# Shaping a nanobody against prefoldin subunit alpha

The target is prefoldin subunit alpha from Methanothermobacter thermautotrophicus: MEDQQRLEEIVNQLNIYQSQVELIQQQMEAVRATISELEILEKTLSDIQGKDGSETLVPVGAGSFIKAELKDTSEVIMSVGAGVAIKKNFEDAMESIKSQKNELESTLQKMGENLRKITDIMMKLSPQAEELLKKVRGSGE

The starting nanobody, numbered sequentially along its chain, is: QLQLVESGGGLVQAGGSMRLSCAASRNIVLMTMGWHRQAPGKQRELVAKIKNDKTDYADSVKGRFTISRDNTKNTVYLQMNSLKVEDTAVYYCAARGWLSLDTYWGQGTQVTVSS

Predicted structure:
Amino acid sequence: MEDQQRLEEIVNQLNIYQSQVELIQQQMEAVRATISELEILEKTLSDIQGKDGSETLVPVGAGSFIKAELKDTSEVIMSVGAGVAIKKNFEDAMESIKSQKNELESTLQKMGENLRKITDIMMKLSPQAEELLKKVRGSGE
Amino acid sequence: QLQLVESGGGLVQAGGSMRLSCAASRNIVLMTMGWHRQAPGKQRELVAKIKNDKTDYADSVKGRFTISRDNTKNTVYLQMNSLKVEDTAVYYCAARGWLSLDTYWGQGTQVTVSS
Repeated sequence: MEDQQRLEEIVNQLNIYQSQVELIQQQMEAVRATISELEILEKTLSDIQGKDGSETLVPVGAGSFIKAELKDTSEVIMSVGAGVAIKKNFEDAMESIKSQKNELESTLQKMGENLRKITDIMMKLSPQAEELLKKVRGSGE
Repeated sequence: QLQLVESGGGLVQAGGSMRLSCAASRNIVLMTMGWHRQAPGKQRELVAKIKNDKTDYADSVKGRFTISRDNTKNTVYLQMNSLKVEDTAVYYCAARGWLSLDTYWGQGTQVTVSS
């Protein structure tokens, strides 16, 4: 009776922790995806330097493109959120990208530390639940 | 409900190294995770397993293979060093929950060790 009730409580706690772990993992994956997008932007800006007048393809929907020329590769228009974009020269853009990546990597590190704390608790609780399960099944459930 | 996807297999020369990955669709913290292999004409055999960070290995791979996991990515790894031709097999990821009788299997990844 007491062992069965304690087992149920620990299992309920573990289910809550599992849900928290999955949420944190989803958030971390989203942050990693953003870092990857910033790395792509970094590479693209580096690749187009000095290529004013080069031909490019502009998507216009449904997998279709039109040709355009790069007008001014010394500046980039960068989104800053909420539908707002600002103009930055190449050097300022690269510094902004590096700063954003550093902030996101710091956030990932903090999320990983929080995840580790939760998973450590789960691994300490799991053997207790396993022992209780043996008692409940072994004592004539 | 749990899906396992192996990757990282391929061709490697004897004495070389290779790392296999197994991505899980749900968290694996409480599960027993393992790697099995099946060589042509042989039965599938356990290679390594991990539960609560305790690891166990088949005698044939002790000292050469290391199982580990990354709970931030729901991923289990098998680092294989000092590979031998007899390590050639299809490697399968497996998972078993402590509250369930179900065993989940991946589709497998081919590892070929050439002399």

Every structure and outcome here comes from computational prediction, and none from an experiment.

## Trial 1: R26H, N27T, N52M

With R26H, N27T and N52M, the nanobody is predicted to bind far more weakly than the starting design, which remains the incumbent. In the incumbent's CDR1 loop, R26 forms a salt bridge with target E22, and N27 rests against target Q18 and E22. In CDR2, N52 only grazes target M123, S126 and P127. The variant cannot be placed reliably on the target, so its contacts offer no explanation.

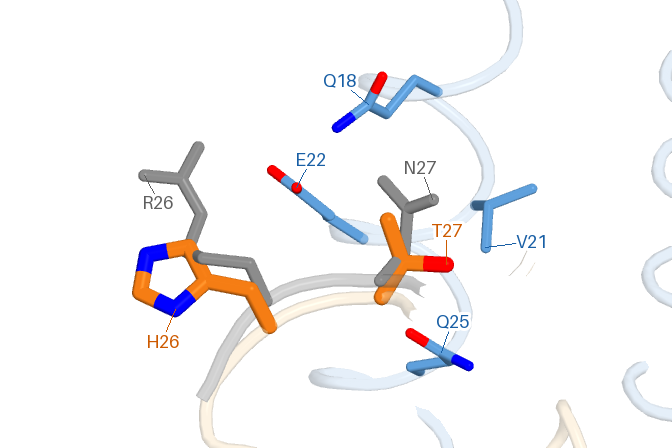
N27T and R26H near target Q18, V21, E22 and Q25, with old side chains gray, new ones orange and target residues blue. Dashes in these pictures mark polar contacts in a single prediction; the text follows the consensus of the predictions, so the two can differ.

## Trial 2: L30N, K51N, N52F

L30N, K51N and N52F together make predicted binding much weaker. Binder L30 normally sits against target L14 and M122, while binder K51 pairs with target E130. Asparagine supplies neither leucine's hydrophobic surface nor lysine's positive charge. Either loss, or the new ring at position 52, could be why no dependable pose emerges.

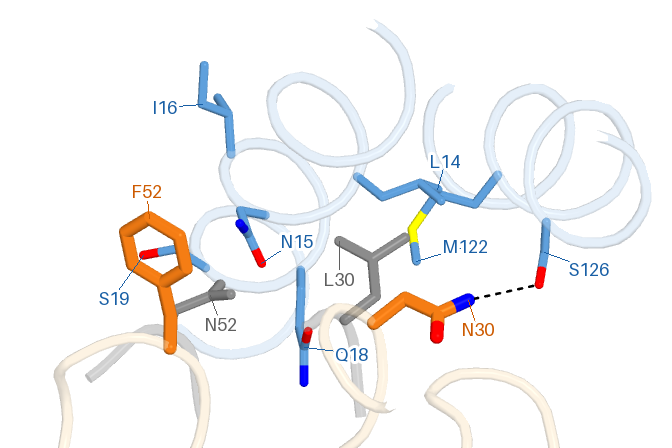
L30N and N52F near target L14, Q18, M122 and S126, with the old binder overlaid on the new pose.

## Trial 3: L30Q, N52T, L99M

The variant carrying L30Q, N52T and L99M is predicted to bind far more weakly, and its placement is uncertain. Binder N52 makes only glancing contact in the incumbent, as does L99 with target V11. That makes L30Q a plausible cause, since it offers a polar amide to the nonpolar target L14 and M122.

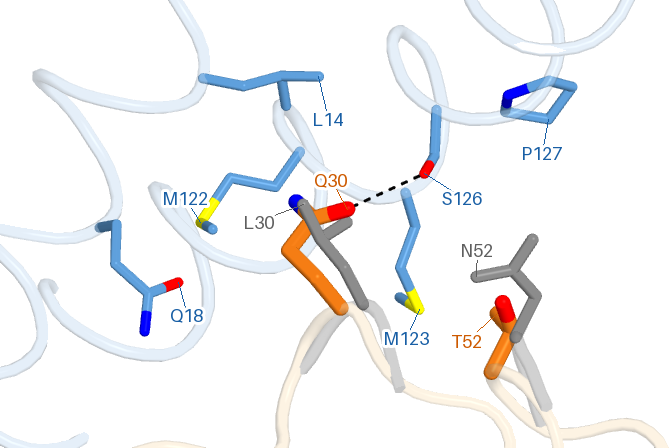
L30Q and N52T beside target L14, M122, M123 and S126.

## Trial 4: R26H

R26H alone leaves predicted binding about the same and is not kept. The salt bridge to target E22 disappears, and the shorter, mostly neutral histidine finds no lasting partner. Elsewhere, binder W98 gains contact with target S126. The bridge therefore seems dispensable, which suggests that the loss in trial 1 involves N27T, N52M or both.

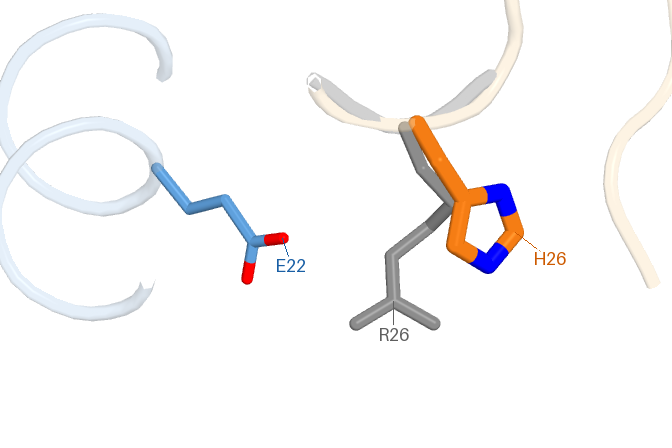
R26H beside target E22.

## Trial 5: N52Y, W98F, T103D

Combining N52Y, W98F and T103D gives essentially unchanged predicted binding, so the incumbent stays. Binder Y52 lies against target M123 and S126 and hydrogen bonds to S126 and E130. In CDR3, F98 keeps tryptophan's contact with target L14 but trades A129 for S126 and E130. Binder position 103 has no stable contact before or after. Binder L99 also reaches target E130 and L133, and binder N27 hydrogen bonds to the backbone of target Q18. Added contacts evidently need not mean tighter predicted binding.

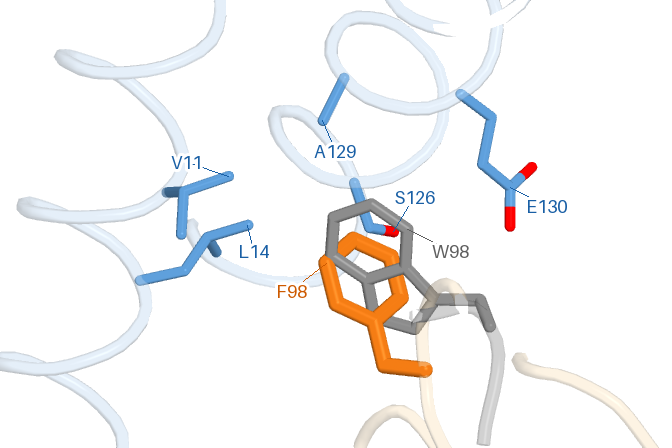
W98F among target V11, L14, S126, A129 and E130.

## Trial 6: R26H, L30S, N52M

Predicted binding falls sharply with R26H, L30S and N52M, leaving no trustworthy pose. R26H is tolerated alone, so suspicion moves to the other mutations. A small, polar serine probably cannot cover target L14 and M122 as binder L30 does, although N52M, shared with trial 1, may also contribute.

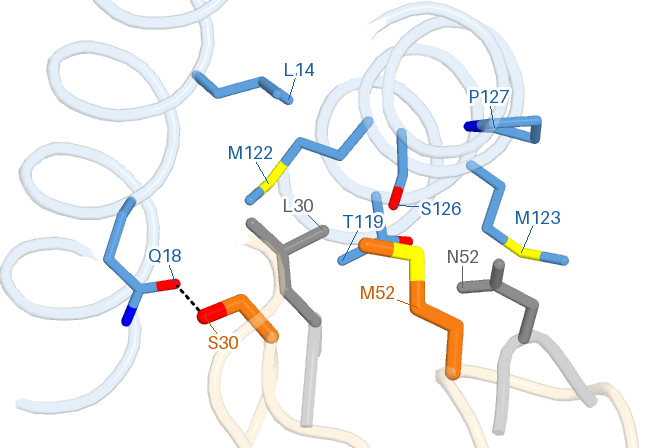
L30S and N52M near target L14, M122, M123 and S126.

## Trial 7: L30Y, N52Y, W98F

A design with L30Y, N52Y and W98F is predicted to bind much more weakly and has no settled position on the target. The last two mutations are tolerated in trial 5, albeit alongside T103D, which points tentatively to L30Y. A broad aromatic ring may fit poorly where leucine meets target L14 and M122.

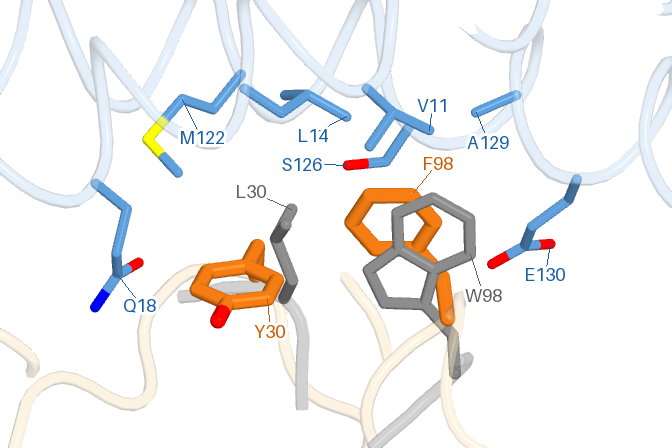
W98F and L30Y near target L14, M122, S126 and A129.

## Trial 8: V29I, L30I, W98L

V29I, L30I and W98L greatly weaken predicted binding. In the incumbent, V29 touches target T119 and M122, L30 touches target L14 and M122, and W98 touches target L14 and A129. All the replacements are hydrophobic, so shape probably matters too. Without a reliable pose, altered packing in CDR1 cannot be separated from the loss of the ring in CDR3.

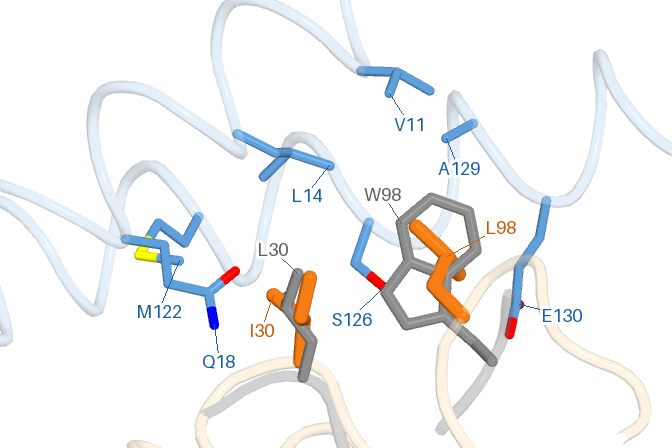
W98L and L30I beside target L14, M122, S126 and A129.

## Trial 9: T103D

With T103D alone, the nanobody is predicted to bind more tightly and becomes the incumbent. Neither threonine nor aspartate at this CDR3 position makes steady contact with the target. However, binder W98 now leans on target S126 and hydrogen bonds to E130, so the effect may be indirect, through the loop's conformation. In hindsight, N52Y and W98F together appear to cancel this benefit in trial 5.

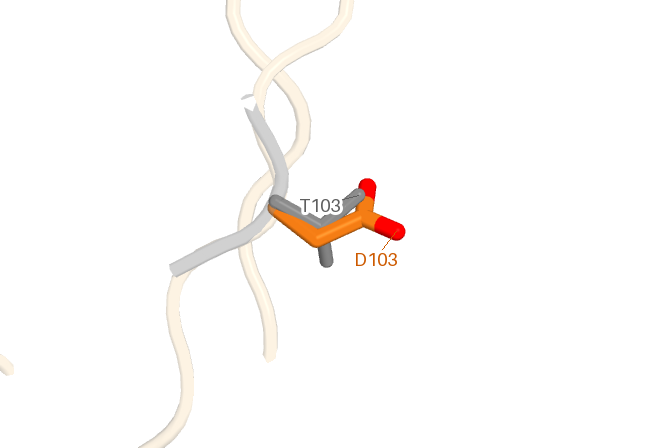
T103D, with no target residue near enough to be drawn.

## Trial 10: L30I, N52Y, W98F

Adding L30I, N52Y and W98F to the new incumbent weakens predicted binding. Binder I30 keeps target M122 and gains S126 but loses L14. Binder F98 retains tryptophan's packing partners but, lacking a ring NH, drops the hydrogen bond to target E130. Binder Y52 presses against target M123, S126 and P127 and hydrogen bonds to S126, while neighboring binder D53 loses target M123. These gains, and a new backbone hydrogen bond between binder N27 and target E22, apparently do not cover the losses.

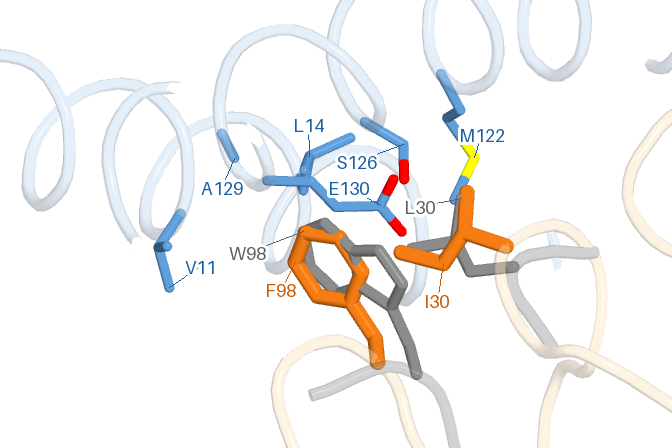
W98F and L30I among target V11, L14, M122, S126 and E130.

## Trial 11: R26K, V29L, K51Y

The R26K, V29L and K51Y variant is predicted to bind far more weakly, with no convincing pose. Lysine preserves the charge at binder position 26, but tyrosine at 51 cannot form the salt bridge to target E130. Leucine may also be too long for the place where binder V29 meets target T119 and M122.

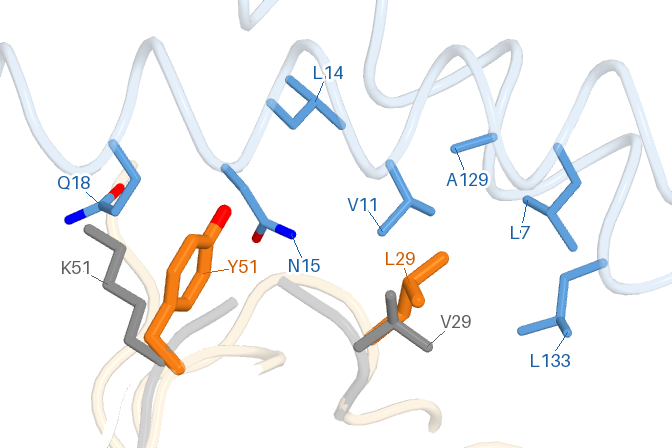
V29L and K51Y near target V11, L14, A129 and L133, with the old binder overlaid on the new pose.

## Trial 12: L30W, K51R, W98Y

L30W, K51R and W98Y bring a large drop in predicted binding, and the new contacts cannot be read with confidence. Arginine could in principle still pair with target E130, and tyrosine keeps a ring where binder W98 meets target L14, S126 and A129. Crowding by binder W30 near target L14 and M122 is a reasonable guess, consistent with trial 7.

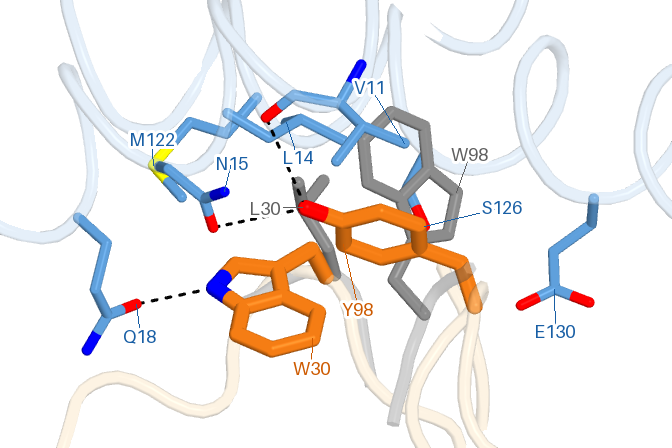
W98Y and L30W near target L14, M122, S126 and E130, with the old binder overlaid on the new pose.

## Trial 13: N27V, L30I, W98F

With N27V, L30I and W98F, the design is predicted to bind more tightly, and all three mutations carry forward. Binder V27 keeps asparagine's contacts with target Q18 and E22 and adds V21, a natural partner for a nonpolar side chain. Binder I30 touches target L14, M122 and now S126. Binder F98 stays against target L14, S126 and A129, without the hydrogen bond to E130.

Trial 10 shares L30I and W98F, so the difference lies in gaining V27, omitting Y52, or both.

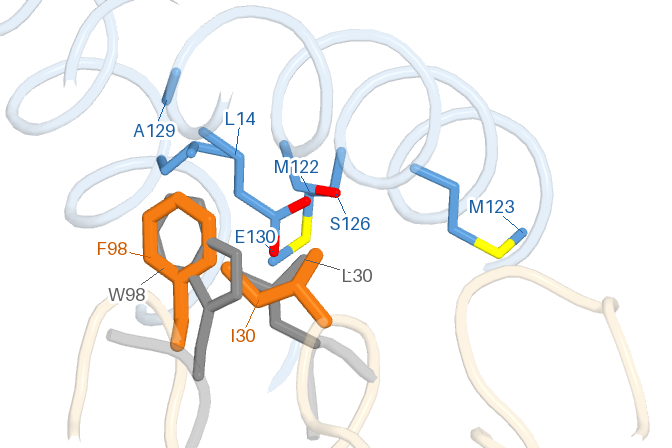
W98F and L30I among target L14, M122, M123, S126 and A129.

## Trial 14: I30L, N52A, G97P

I30L, N52A and G97P tighten predicted binding slightly, giving a new incumbent. The restored leucine has the same target partners as isoleucine. Binder A52 stays against target M123 but gives up the hydrogen bond that N52 makes to target S126 in the previous incumbent. Binder P97, like glycine before it, has no persistent target contact, while neighboring F98 gains target E130. Proline may stiffen CDR3 usefully, but the small gain cannot be assigned to one mutation.

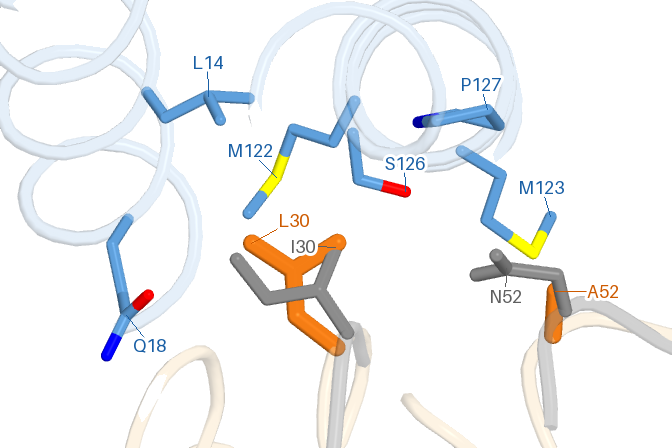
I30L and N52A beside target L14, M122, M123 and S126.

## Trial 15: V27S, L30T, A52M

After V27S, L30T and A52M, the nanobody is predicted to bind much more weakly and lacks a well-defined pose. Hydroxyl-bearing side chains replace the nonpolar ones facing target V21, L14 and M122, which probably erodes hydrophobic packing. Methionine also adds bulk where binder A52 meets target M123.

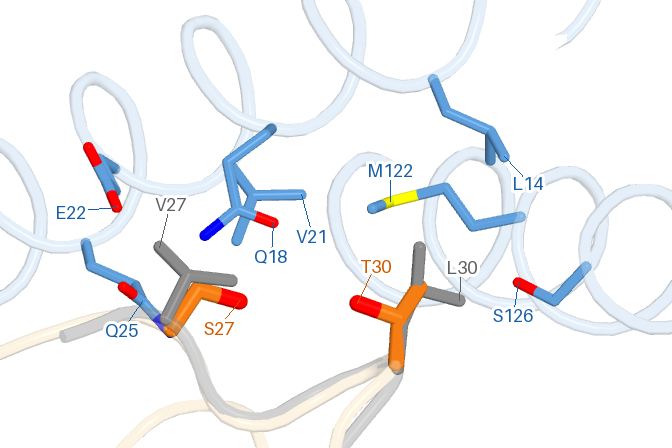
V27S and L30T near target L14, Q18, V21, E22 and M122.

## Trial 16: V29S, D53W, F98L

Predicted binding is far weaker with V29S, D53W and F98L. Serine removes nonpolar surface facing target T119 and M122, and tryptophan adds bulk where binder D53 only brushes target M123. Leucine removes the ring lying against target L14, S126, A129 and E130. Any of these could matter, and the pose is too uncertain to decide.

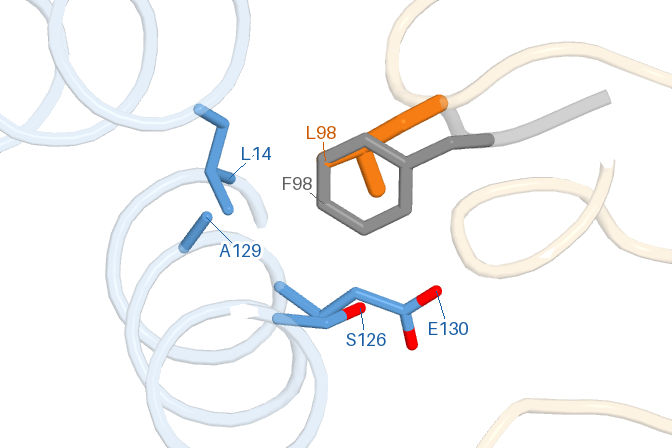
F98L beside target L14, S126, A129 and E130.

## Trial 17: V27N, A52Y, P97K

The V27N, A52Y and P97K variant is predicted to bind far more weakly, so the incumbent stands. Binder N27 keeps target E22 but loses Q18 and V21. Binder Y52 rests on target M123 and S126 and hydrogen bonds to S126 and E130, while K97, like proline, finds no stable partner. Lost CDR1 packing or a looser CDR3 may outweigh the new hydrogen bonds, or tyrosine may carry a cost of its own.

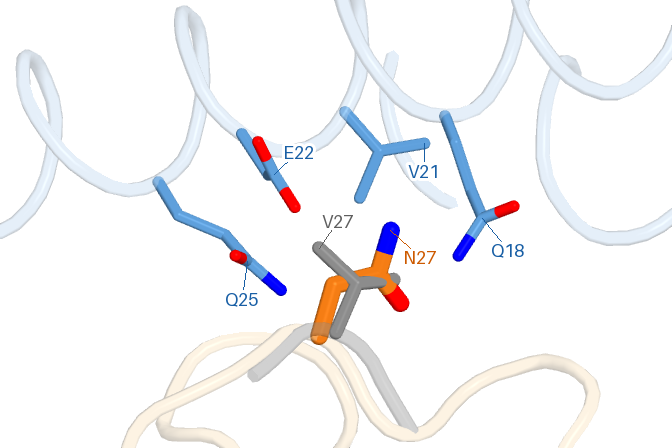
V27N beside target Q18, V21, E22 and Q25.

## What this target wants from a binder

The best design overall comes from trial 14: QLQLVESGGGLVQAGGSMRLSCAASRVIVLMTMGWHRQAPGKQRELVAKIKADKTDYADSVKGRFTISRDNTKNTVYLQMNSLKVEDTAVYYCAARPFLSLDDYWGQGTQVTVSS

It carries N27V, N52A, G97P, W98F and T103D and is predicted to bind far more tightly than the start, with moderate confidence in the modelled interface.

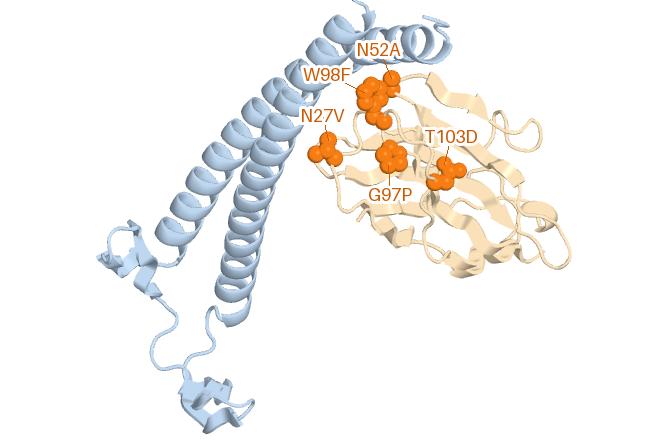
The whole final complex, with the target pale blue, the binder pale orange and side chains that differ from the start as orange spheres.

The predictions favor compact hydrophobic side chains in CDR1 against the target's helices: valine at 27 for target Q18, V21 and E22, valine at 29 for target T119 and M122, and leucine at 30 for target L14, M122 and S126. Isoleucine can serve at 30, depending on the accompanying mutations. They also favor phenylalanine or tryptophan at 98 near target L14 and A129, lysine at 51 opposite target E130, and alanine or asparagine at 52 beside target M123. Aspartate at 103 helps without steady contact and is the only gain isolated by a single mutation.

Binder L99 adds packing against target E130 and L133. In the framework, N71 and N74 hydrogen bond to target Q25, T72 meets target M28, L115 and R32, and K73 lies near the like-charged target R32. These framework positions are untested.

The predictions disfavor polar or aromatic residues at binder position 30, replacements for V29 or K51, and leucine at 98, although all of that evidence comes from combined mutations. They give little reason to protect the R26 salt bridge or to pursue hydrogen bonds with a tyrosine at 52. Well-fitted nonpolar packing appears to count for more.